# Fitting a minibinder to nucleoside 2-deoxyribosyltransferase

How can a small protein cover exposed hydrocarbon while satisfying the charges and backbone groups beside it? This site on bacterial nucleoside 2-deoxyribosyltransferase poses that problem, since a polar group stripped of water needs a new partner.

Target sequence: MKSVLYLAAPLFSYSEKTFNEELARILSDKFDVFLPQRDNHLIVDLIANGMSVEAARRKVFDGDLAAIQSCDVLFAVLDGRSVDEGTCFELGYAHASGKTCVGLQTDPRRLLPIGNNPMLQCTLRQVFQSLDEVVGWVRS

Starting 64-residue binder: QPLTDKEKKEIFEYMKWYIREYVKYGPRPPEDIREVRDYVRRARKHLKPEDREELKRYADRMLQ

This is the structural model for those sequences.
């Protein structure tokens, strides 16, 4: 039985969603992957169907938190000019819940001498710098 | 289950925000813009008449 992995990543743009789908495919060789954009409701879809904004927000939040509580590993995508605030929250929640947390940082714009913010960096057991490293980890 | 007037206004404002965020990131590819237009069409059904028409005009202007 595969370990359960929650993929924490921004999902606002087409490129973000497409990247997350590729990453989930790679991770699925070893893990049962929960991909929020695929496996939870999209807030805009709930609202378009006539759910109030408050109820839709609550439903999506509850779905993602339940998935984190059920996972063995949280995998955080750290790319972007800043780490996505939702990803930051999910990482903190998973860490506090005793989950193994790992990250992926391919974005060279944030390769700073001081590394990531301590509140993020210290939650992470390991930070991969390429998809090749992730493939290697999945196959190990 | 019925939406209040406040909740209908919140949906209206949310959809305008959603359109602005889509424009900010740009259309990629044509299916994305069709999906946004579909969300707008579906959401309009739940709005008061004046907001229903305003959201349509807003979407037409912003999404070209």
């Amino acid at each position: 039985m595969k370990s359960v992995l929650y993929l924490a990543a921004p999902l606002f743009s087409y490129s973000e969603k497409t990247f997350n789908e590729e990453l989930a495919r790679i991770l699925s060789d070893k893990f049962d992957v929960f991909l929020p954009q695929r496996d939870n409701h999209l807030i805009v879809d709930l609202i378009a169907n006539g759910m109030s904004v408050e109820a839709a927000r609550r439903k999506v939040f509850d779905g993602d938190l339940a998935a984190i509580q059920s996972c063995d590993v949280l995998f955080a995508v750290l790319d972007g000019r800043s780490v996505d605030e939702g990803t930051c929250f999910e990482l903190g929640y998973a860490h506090a819940s005793g989950k193994t947390c790992v990250g992926l940082q391919t974005d060279p714009r944030r390769l700073l001498p001081i590394g990531n913010n301590p509140m993020l960096q210290c939650t992470l057991r390991q930070v991969f710098q390429s998809l090749d490293e992730v493939v290697g980890w999945v196959r190990s | 289950q019925p939406l209040t007037d406040k909740e209908k206004k919140e949906i209206f404002e949310y959809m305008k925000w959603y359109i602005r965020e889509y424009v900010k990131y740009g259309p990629r590819p044509p299916e994305d813009i069709r999906e946004v237009r579909d969300y707008v069409r579906r959401a309009r059904k739940h709005l008061k008449p004046e907001d229903r028409e305003e959201l349509k005009r807003y979407a037409d202007r912003m999404l070209q």

All structures and outcomes here are computed, and none has been tested by experiment. Target residues are always labelled as such; all others are the binder's.

Initially, binder helix 1 lays Ile11, Tyr14 and Tyr18 across a nonpolar patch formed by target Val44, Ile47 and Val53. Helix 2 brings Tyr39, Arg42 and His46 against the target stretch from Val44 to Gly50. Each step makes three swaps in the parent, the best design so far.

## Step 1: tyrosine 25 to histidine, arginine 28 to tryptophan, histidine 46 to tyrosine

This variant probably binds far less strongly, and the parent stays. His46 hydrogen-bonds to the backbone of target Ala48 and Gly50, a spacing that the longer tyrosine may not match. Tyr25's packing on target Phe12 and Ser13 is also at stake, and the variant has no reliable placement from which to assign blame.

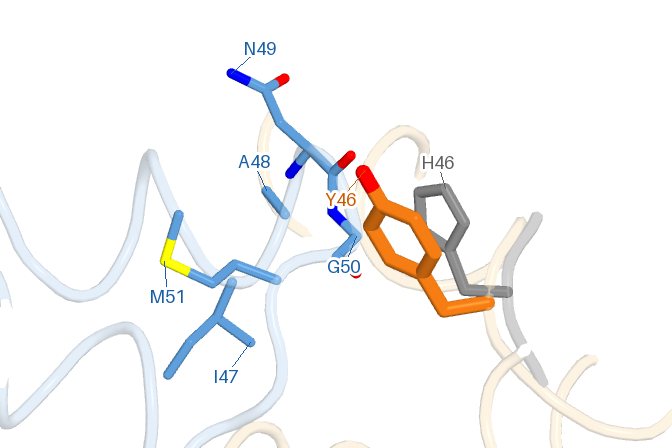
Histidine 46 to tyrosine, overlaid on the parent's pose near target Ala48 and Gly50, with the old side chain gray, the new orange and the target blue. Each close-up shows one of several predicted models, with close polar atoms joined by dashes; the text goes by what most predictions agree on, which may be fewer bonds.

## Step 2: glutamate 10 to aspartate, methionine 15 to valine, alanine 43 to tryptophan

On assessment, predicted binding falls far below the parent's. Ala43 just grazes target Ala48, where an indole may not fit, and valine and aspartate both suit helices less well than the residues they replace. With no dependable pose, these remain inferences.

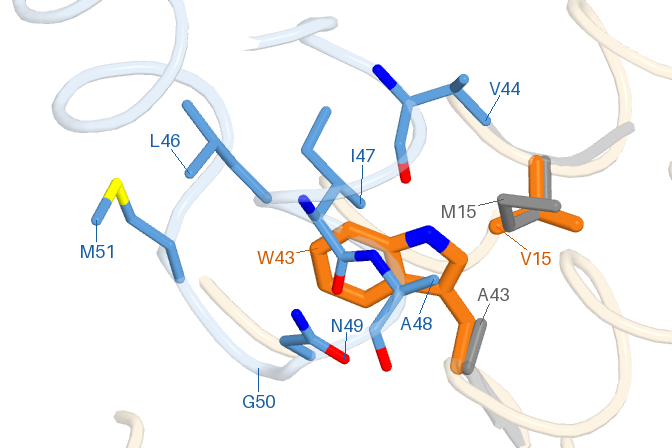
Alanine 43 to tryptophan and methionine 15 to valine, overlaid near target Val44 and Ala48.

## Step 3: leucine 3 to phenylalanine, glutamate 7 to arginine, arginine 28 to proline

Taken together, these swaps appear to disfavor predicted binding, and they are dropped. Residue 3 moves from target Ser52 to Gly50, Arg7 still meets target Ser52, and Pro28 gives up a faint touch on target Tyr14. Such small changes do not clearly explain the decline.

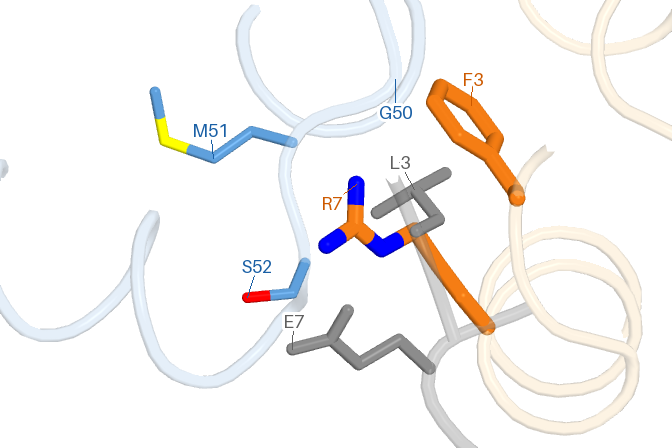
Leucine 3 to phenylalanine and glutamate 7 to arginine, beside target Gly50 and Ser52.

## Step 4: proline 2 to glutamate, methionine 15 to phenylalanine, methionine 62 to alanine

The predicted consequence is preserved binding, and the parent stays. Met15 only brushes target Val44, whereas Phe15 covers target Val44, Ile47 and Ala48. The other two positions make no lasting contact. More nonpolar contact therefore need not mean a better design.

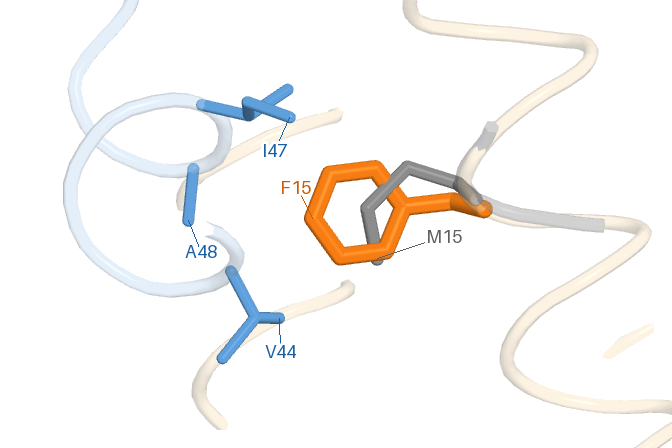
Methionine 15 to phenylalanine, beside target Val44, Ile47 and Ala48.

## Step 5: glutamate 7 to aspartate, tyrosine 25 to phenylalanine, aspartate 32 to threonine

Against the parent, this variant ranks about equally for predicted binding and is not kept. Asp7 and Thr32 still meet target Ser52 and Tyr14, respectively. Phe25 retains target Ser13 but leaves target Phe12, so the hydroxyl at 25 seems dispensable.

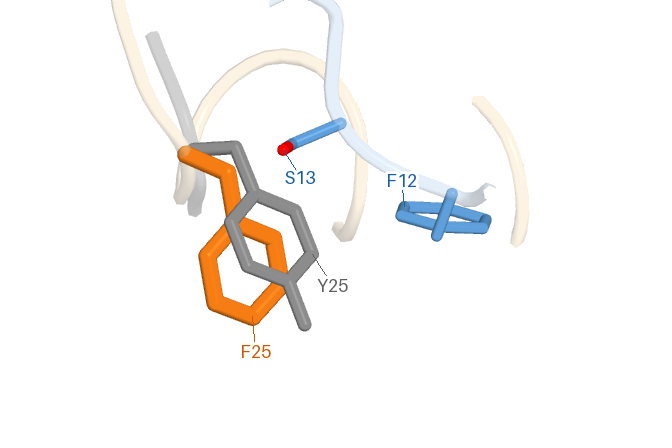
Tyrosine 25 to phenylalanine, beside target Phe12 and Ser13.

## Step 6: tyrosine 14 to phenylalanine, tyrosine 22 to lysine, tyrosine 25 to lysine

These swaps seem to help modelled binding, and all three enter the new parent. Phe14 keeps target Val44, Ile47 and Val53, nonpolar partners with no need for a hydroxyl. Whereas Tyr22 made no lasting contact, Lys22 lies against target Phe12 and hydrogen-bonds to its backbone, despite the like charge of nearby target Lys17. Lysine suits this double role, having a hydrocarbon stem and a donor tip.

Lys25 leaves the interface, and Glu31 replaces Pro29 against target Tyr14. No single swap can take the credit.

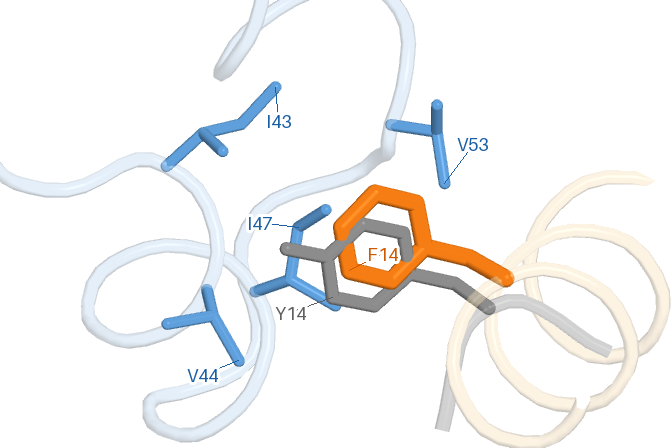
Tyrosine 14 to phenylalanine, beside target Val44, Ile47 and Val53.

## Step 7: isoleucine 11 to glutamate, tyrosine 39 to serine, arginine 42 to leucine

This variant is expected to bind far less strongly. Its placement is uncertain, but each swap has a plausible cost. Glutamate brings charge toward target Ile47, serine removes the ring covering target Val44, Asp45 and Ala48, and leucine cannot form Arg42's salt bridge to target Asp45.

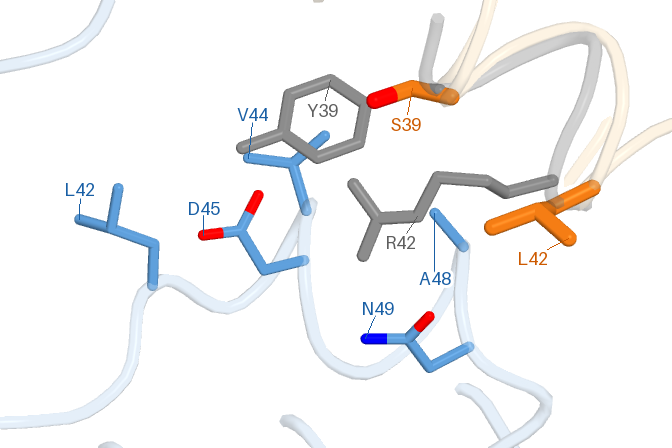
Arginine 42 to leucine and tyrosine 39 to serine, near target Val44 and Asp45.

## Step 8: phenylalanine 14 to tyrosine, lysine 24 to tyrosine, aspartate 38 to glutamate

Assessed for predicted binding, this variant performs like the parent, which stays. Tyr14 covers the same three target residues as Phe14, and positions 24 and 38 remain outside the interface. Either ring seems acceptable, suggesting that losing this hydroxyl was not the main gain in step 6.

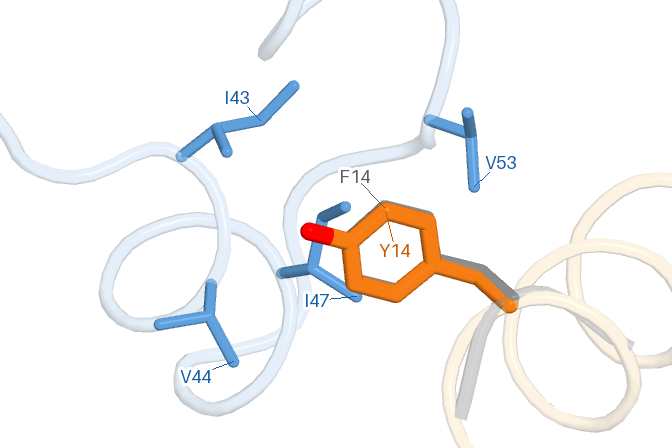
Phenylalanine 14 to tyrosine, beside target Val44, Ile47 and Val53.

## Step 9: tyrosine 39 to isoleucine, arginine 42 to valine, histidine 46 to threonine

As a set, these swaps appear to disfavor computed binding, and they are dropped. Ile39 reaches only target Val44. Val42 keeps target Ala48 but loses the salt bridge to target Asp45 and the hydrogen bond to target Asn49, while Thr46 loses the backbone hydrogen bonds. These branched side chains are probably too short to reach the polar partners.

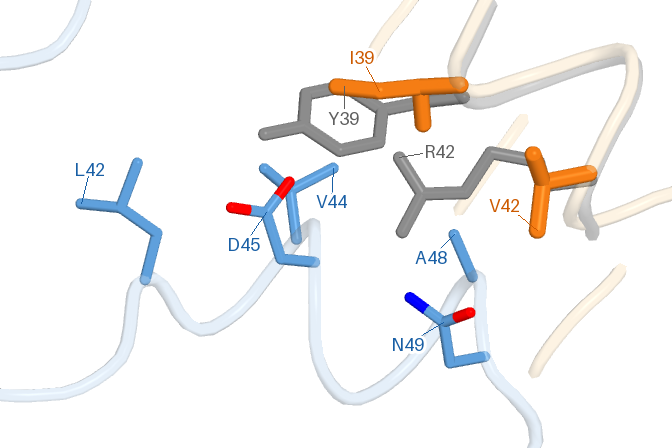
Tyrosine 39 to isoleucine and arginine 42 to valine, beside target Val44, Asp45 and Asn49.

## Step 10: glutamate 31 to tyrosine, aspartate 32 to isoleucine, arginine 42 to tyrosine

The predicted consequence is greatly weakened binding. In the parent, both acids lie against target Tyr14, and Asp32 hydrogen-bonds to its backbone. Isoleucine has no polar side-chain atom, and Tyr42 offers target Asp45 no positive charge. Either loss may matter, though no trustworthy pose emerges.

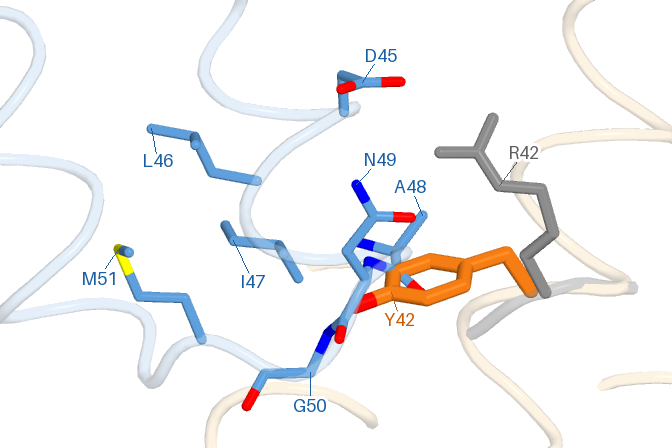
Arginine 42 to tyrosine, overlaid near target Asp45 and Asn49.

## Step 11: glutamate 7 to leucine, isoleucine 11 to tyrosine, glutamate 31 to serine

Compared with the parent, this variant ranks far lower for predicted binding. Ile11 rests on target Ile47, where tyrosine may be too bulky. The glutamates' contacts with target Ser52 and Tyr14 could also suffer, but the variant's position is unresolved.

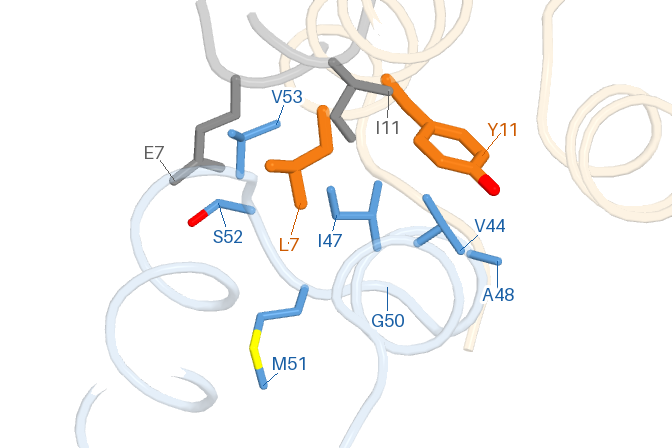
Isoleucine 11 to tyrosine and glutamate 7 to leucine, near target Ile47 and Ser52.

## Step 12: glutamate 10 to threonine, glutamate 35 to aspartate, tyrosine 39 to glutamine

These swaps seem to hurt modelled binding severely. The parent's Glu35 forms a salt bridge with target Lys17, which the shorter aspartate may not reach. Flexible, polar glutamine is probably a poor substitute for a ring over target Val44. No reliable complex is available to check either idea.

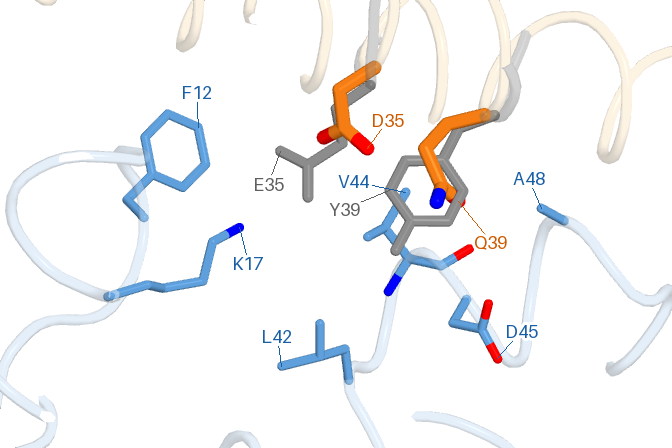
Tyrosine 39 to glutamine and glutamate 35 to aspartate, overlaid near target Lys17 and Val44.

## Step 13: isoleucine 11 to leucine, glutamate 35 to tyrosine, tyrosine 39 to phenylalanine

This variant is predicted to bind about as strongly, and the parent stays. Leu11 shifts from target Ile47 to Val53, Tyr35 trades the salt bridge for contact with target Val44, and Phe39 covers target Val44 and Ile47. Phe14, Tyr18 and Arg42 give up some contact. New nonpolar packing may offset these losses, and neither the bridge nor the hydroxyl at 39 looks indispensable.

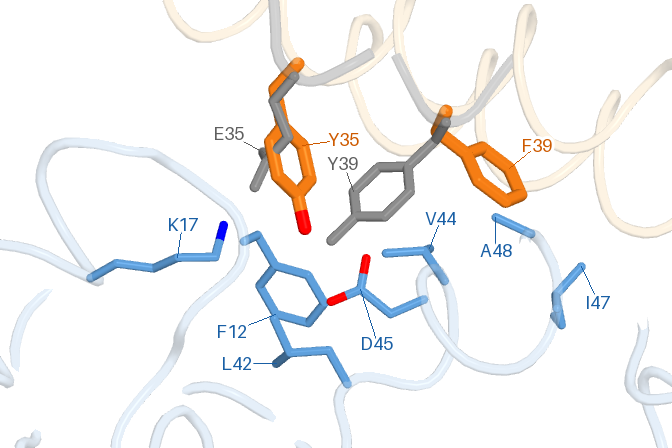
Tyrosine 39 to phenylalanine and glutamate 35 to tyrosine, beside target Lys17, Val44 and Ile47.

## Step 14: phenylalanine 12 to leucine, lysine 22 to phenylalanine, tyrosine 39 to lysine

On assessment, this binder greatly underperforms the parent in predicted binding. The Phe22 ring cannot hydrogen-bond to the backbone of target Phe12, and Lys39 would bring charge toward target Val44 and Ala48. Binder Phe12 has no lasting target contact to lose. Without a credible pose, the cause stays open.

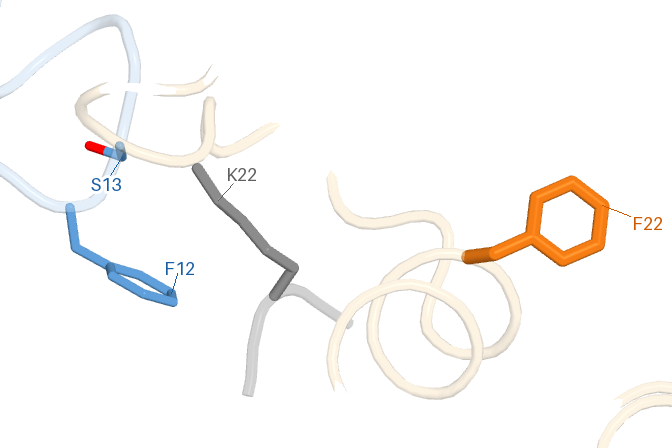
Lysine 22 to phenylalanine, overlaid near target Phe12 and Ser13.

## Step 15: glutamate 7 to asparagine, tyrosine 18 to valine, histidine 46 to isoleucine

Taken together, these swaps appear strongly to disfavor predicted binding. Tyr18 spans target Phe12 and Val44, probably beyond valine's reach, and isoleucine lacks the ring nitrogens that let histidine hydrogen-bond. The variant cannot be placed with confidence.

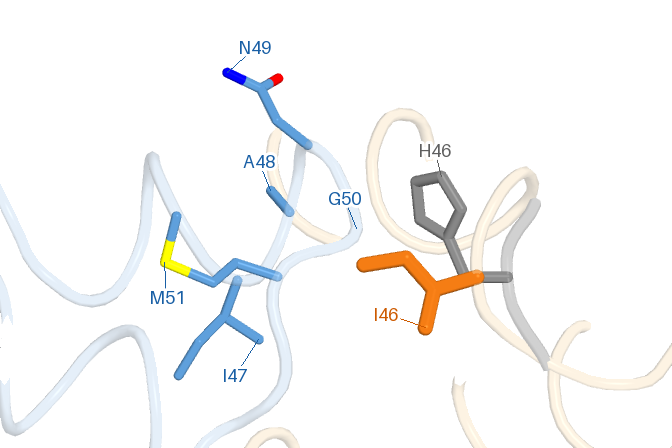
Histidine 46 to isoleucine, overlaid near target Ala48 and Gly50.

## Step 16: lysine 22 to arginine, glutamate 35 to arginine, aspartate 51 to glutamate

The computed consequence is much weaker binding. The binder shifts, and neither arginine holds a lasting contact. Tyr18 and Glu21 leave target Phe12, and Phe14 leaves target Val53. Since step 13 tolerates losing the salt bridge to target Lys17, repulsion from that lysine or loss of Lys22's hydrogen bond is a likelier cause.

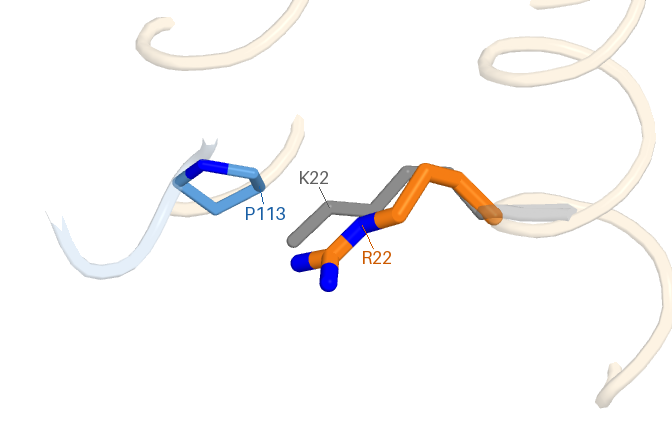
Lysine 22 to arginine, with the parent laid onto the new pose and target Pro113 drawn.

## Step 17: glutamine 1 to glycine, phenylalanine 12 to leucine, valine 36 to alanine

Against the parent, this variant ranks higher for predicted binding and replaces it. None of these positions touches the target steadily, before or after, although Asp32 gains contact with target Ser13. That contact also appears in steps 8 and 13 without benefit, so the contacts do not explain the gain. Smaller side chains may let the helices settle differently.

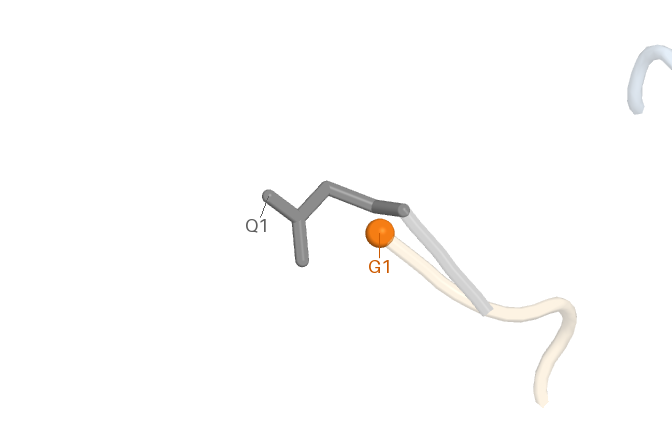
Glutamine 1 to glycine, with no target residue near enough to draw.

## Step 18: glutamate 21 to tyrosine, lysine 22 to tyrosine, tyrosine 39 to lysine

These swaps seem to hurt predicted binding badly, leaving no dependable pose. Glu21 and Lys22 both lie against target Phe12, which two rings might crowd. Yet the starting design accommodates Tyr22, and Lys39 recurs from step 14, so suspicion also falls on losing the ring at 39.

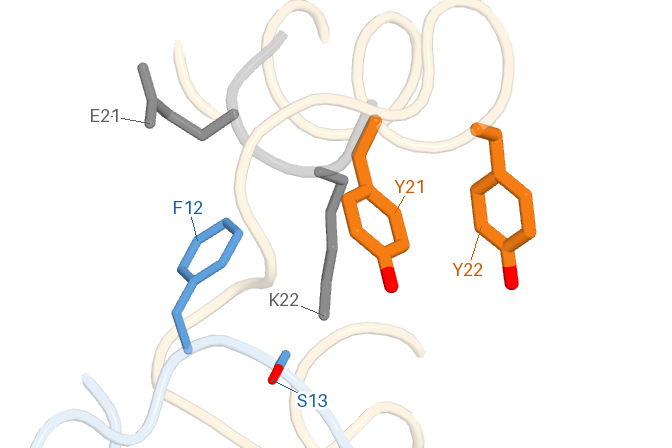
Lysine 22 to tyrosine and glutamate 21 to tyrosine, overlaid near target Phe12 and Ser13.

## Step 19: glutamate 10 to glutamine, tyrosine 18 to arginine, alanine 43 to valine

This variant is expected to bind far less strongly. Arg18 would put charge between target Phe12 and Val44, while Val43 adds bulk where alanine already meets target Ala48, echoing step 2. Its uncertain placement leaves both explanations tentative.

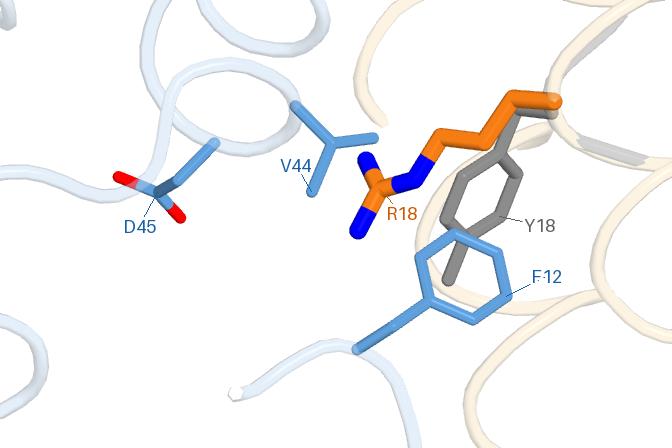
Tyrosine 18 to arginine, overlaid near target Phe12, Val44 and Asp45.

## What this target wants from a binder

The best design carries the swaps of steps 6 and 17. Its interface is modelled with confidence, and its predicted binding is far better than the start's.

Final sequence: GPLTDKEKKEILEFMKWYIREKVKKGPRPPEDIREARDYVRRARKHLKPEDREELKRYADRMLQ

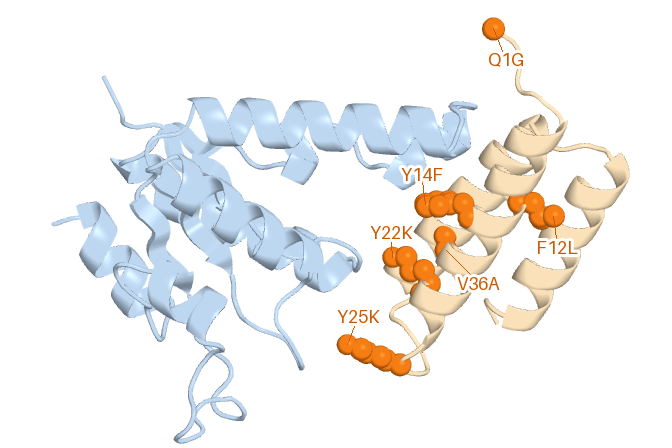
The final complex, with the target pale blue, the binder pale orange and side chains that differ from the start as orange spheres.

The predictions favor nonpolar cover for target Val44, Ile47 and Val53: isoleucine or leucine at 11, phenylalanine or tyrosine at 14 and 39, and Tyr18 reaching across to target Phe12. Around this patch they favor polar side chains of sufficient reach, with Arg42 pairing with target Asp45, and Lys22, Asp32 and His46 bonding to the target backbone. Position 43 seems best kept small, while 35 accepts glutamate or, alongside other swaps, tyrosine.

Because the swaps come in groups, each preference is an inference. With that caution, the predictions argue against removing the rings at 18 and 39, placing charge or a ring at 11, replacing Arg42 or His46, enlarging Ala43, and adding further positive charge opposite target Lys17.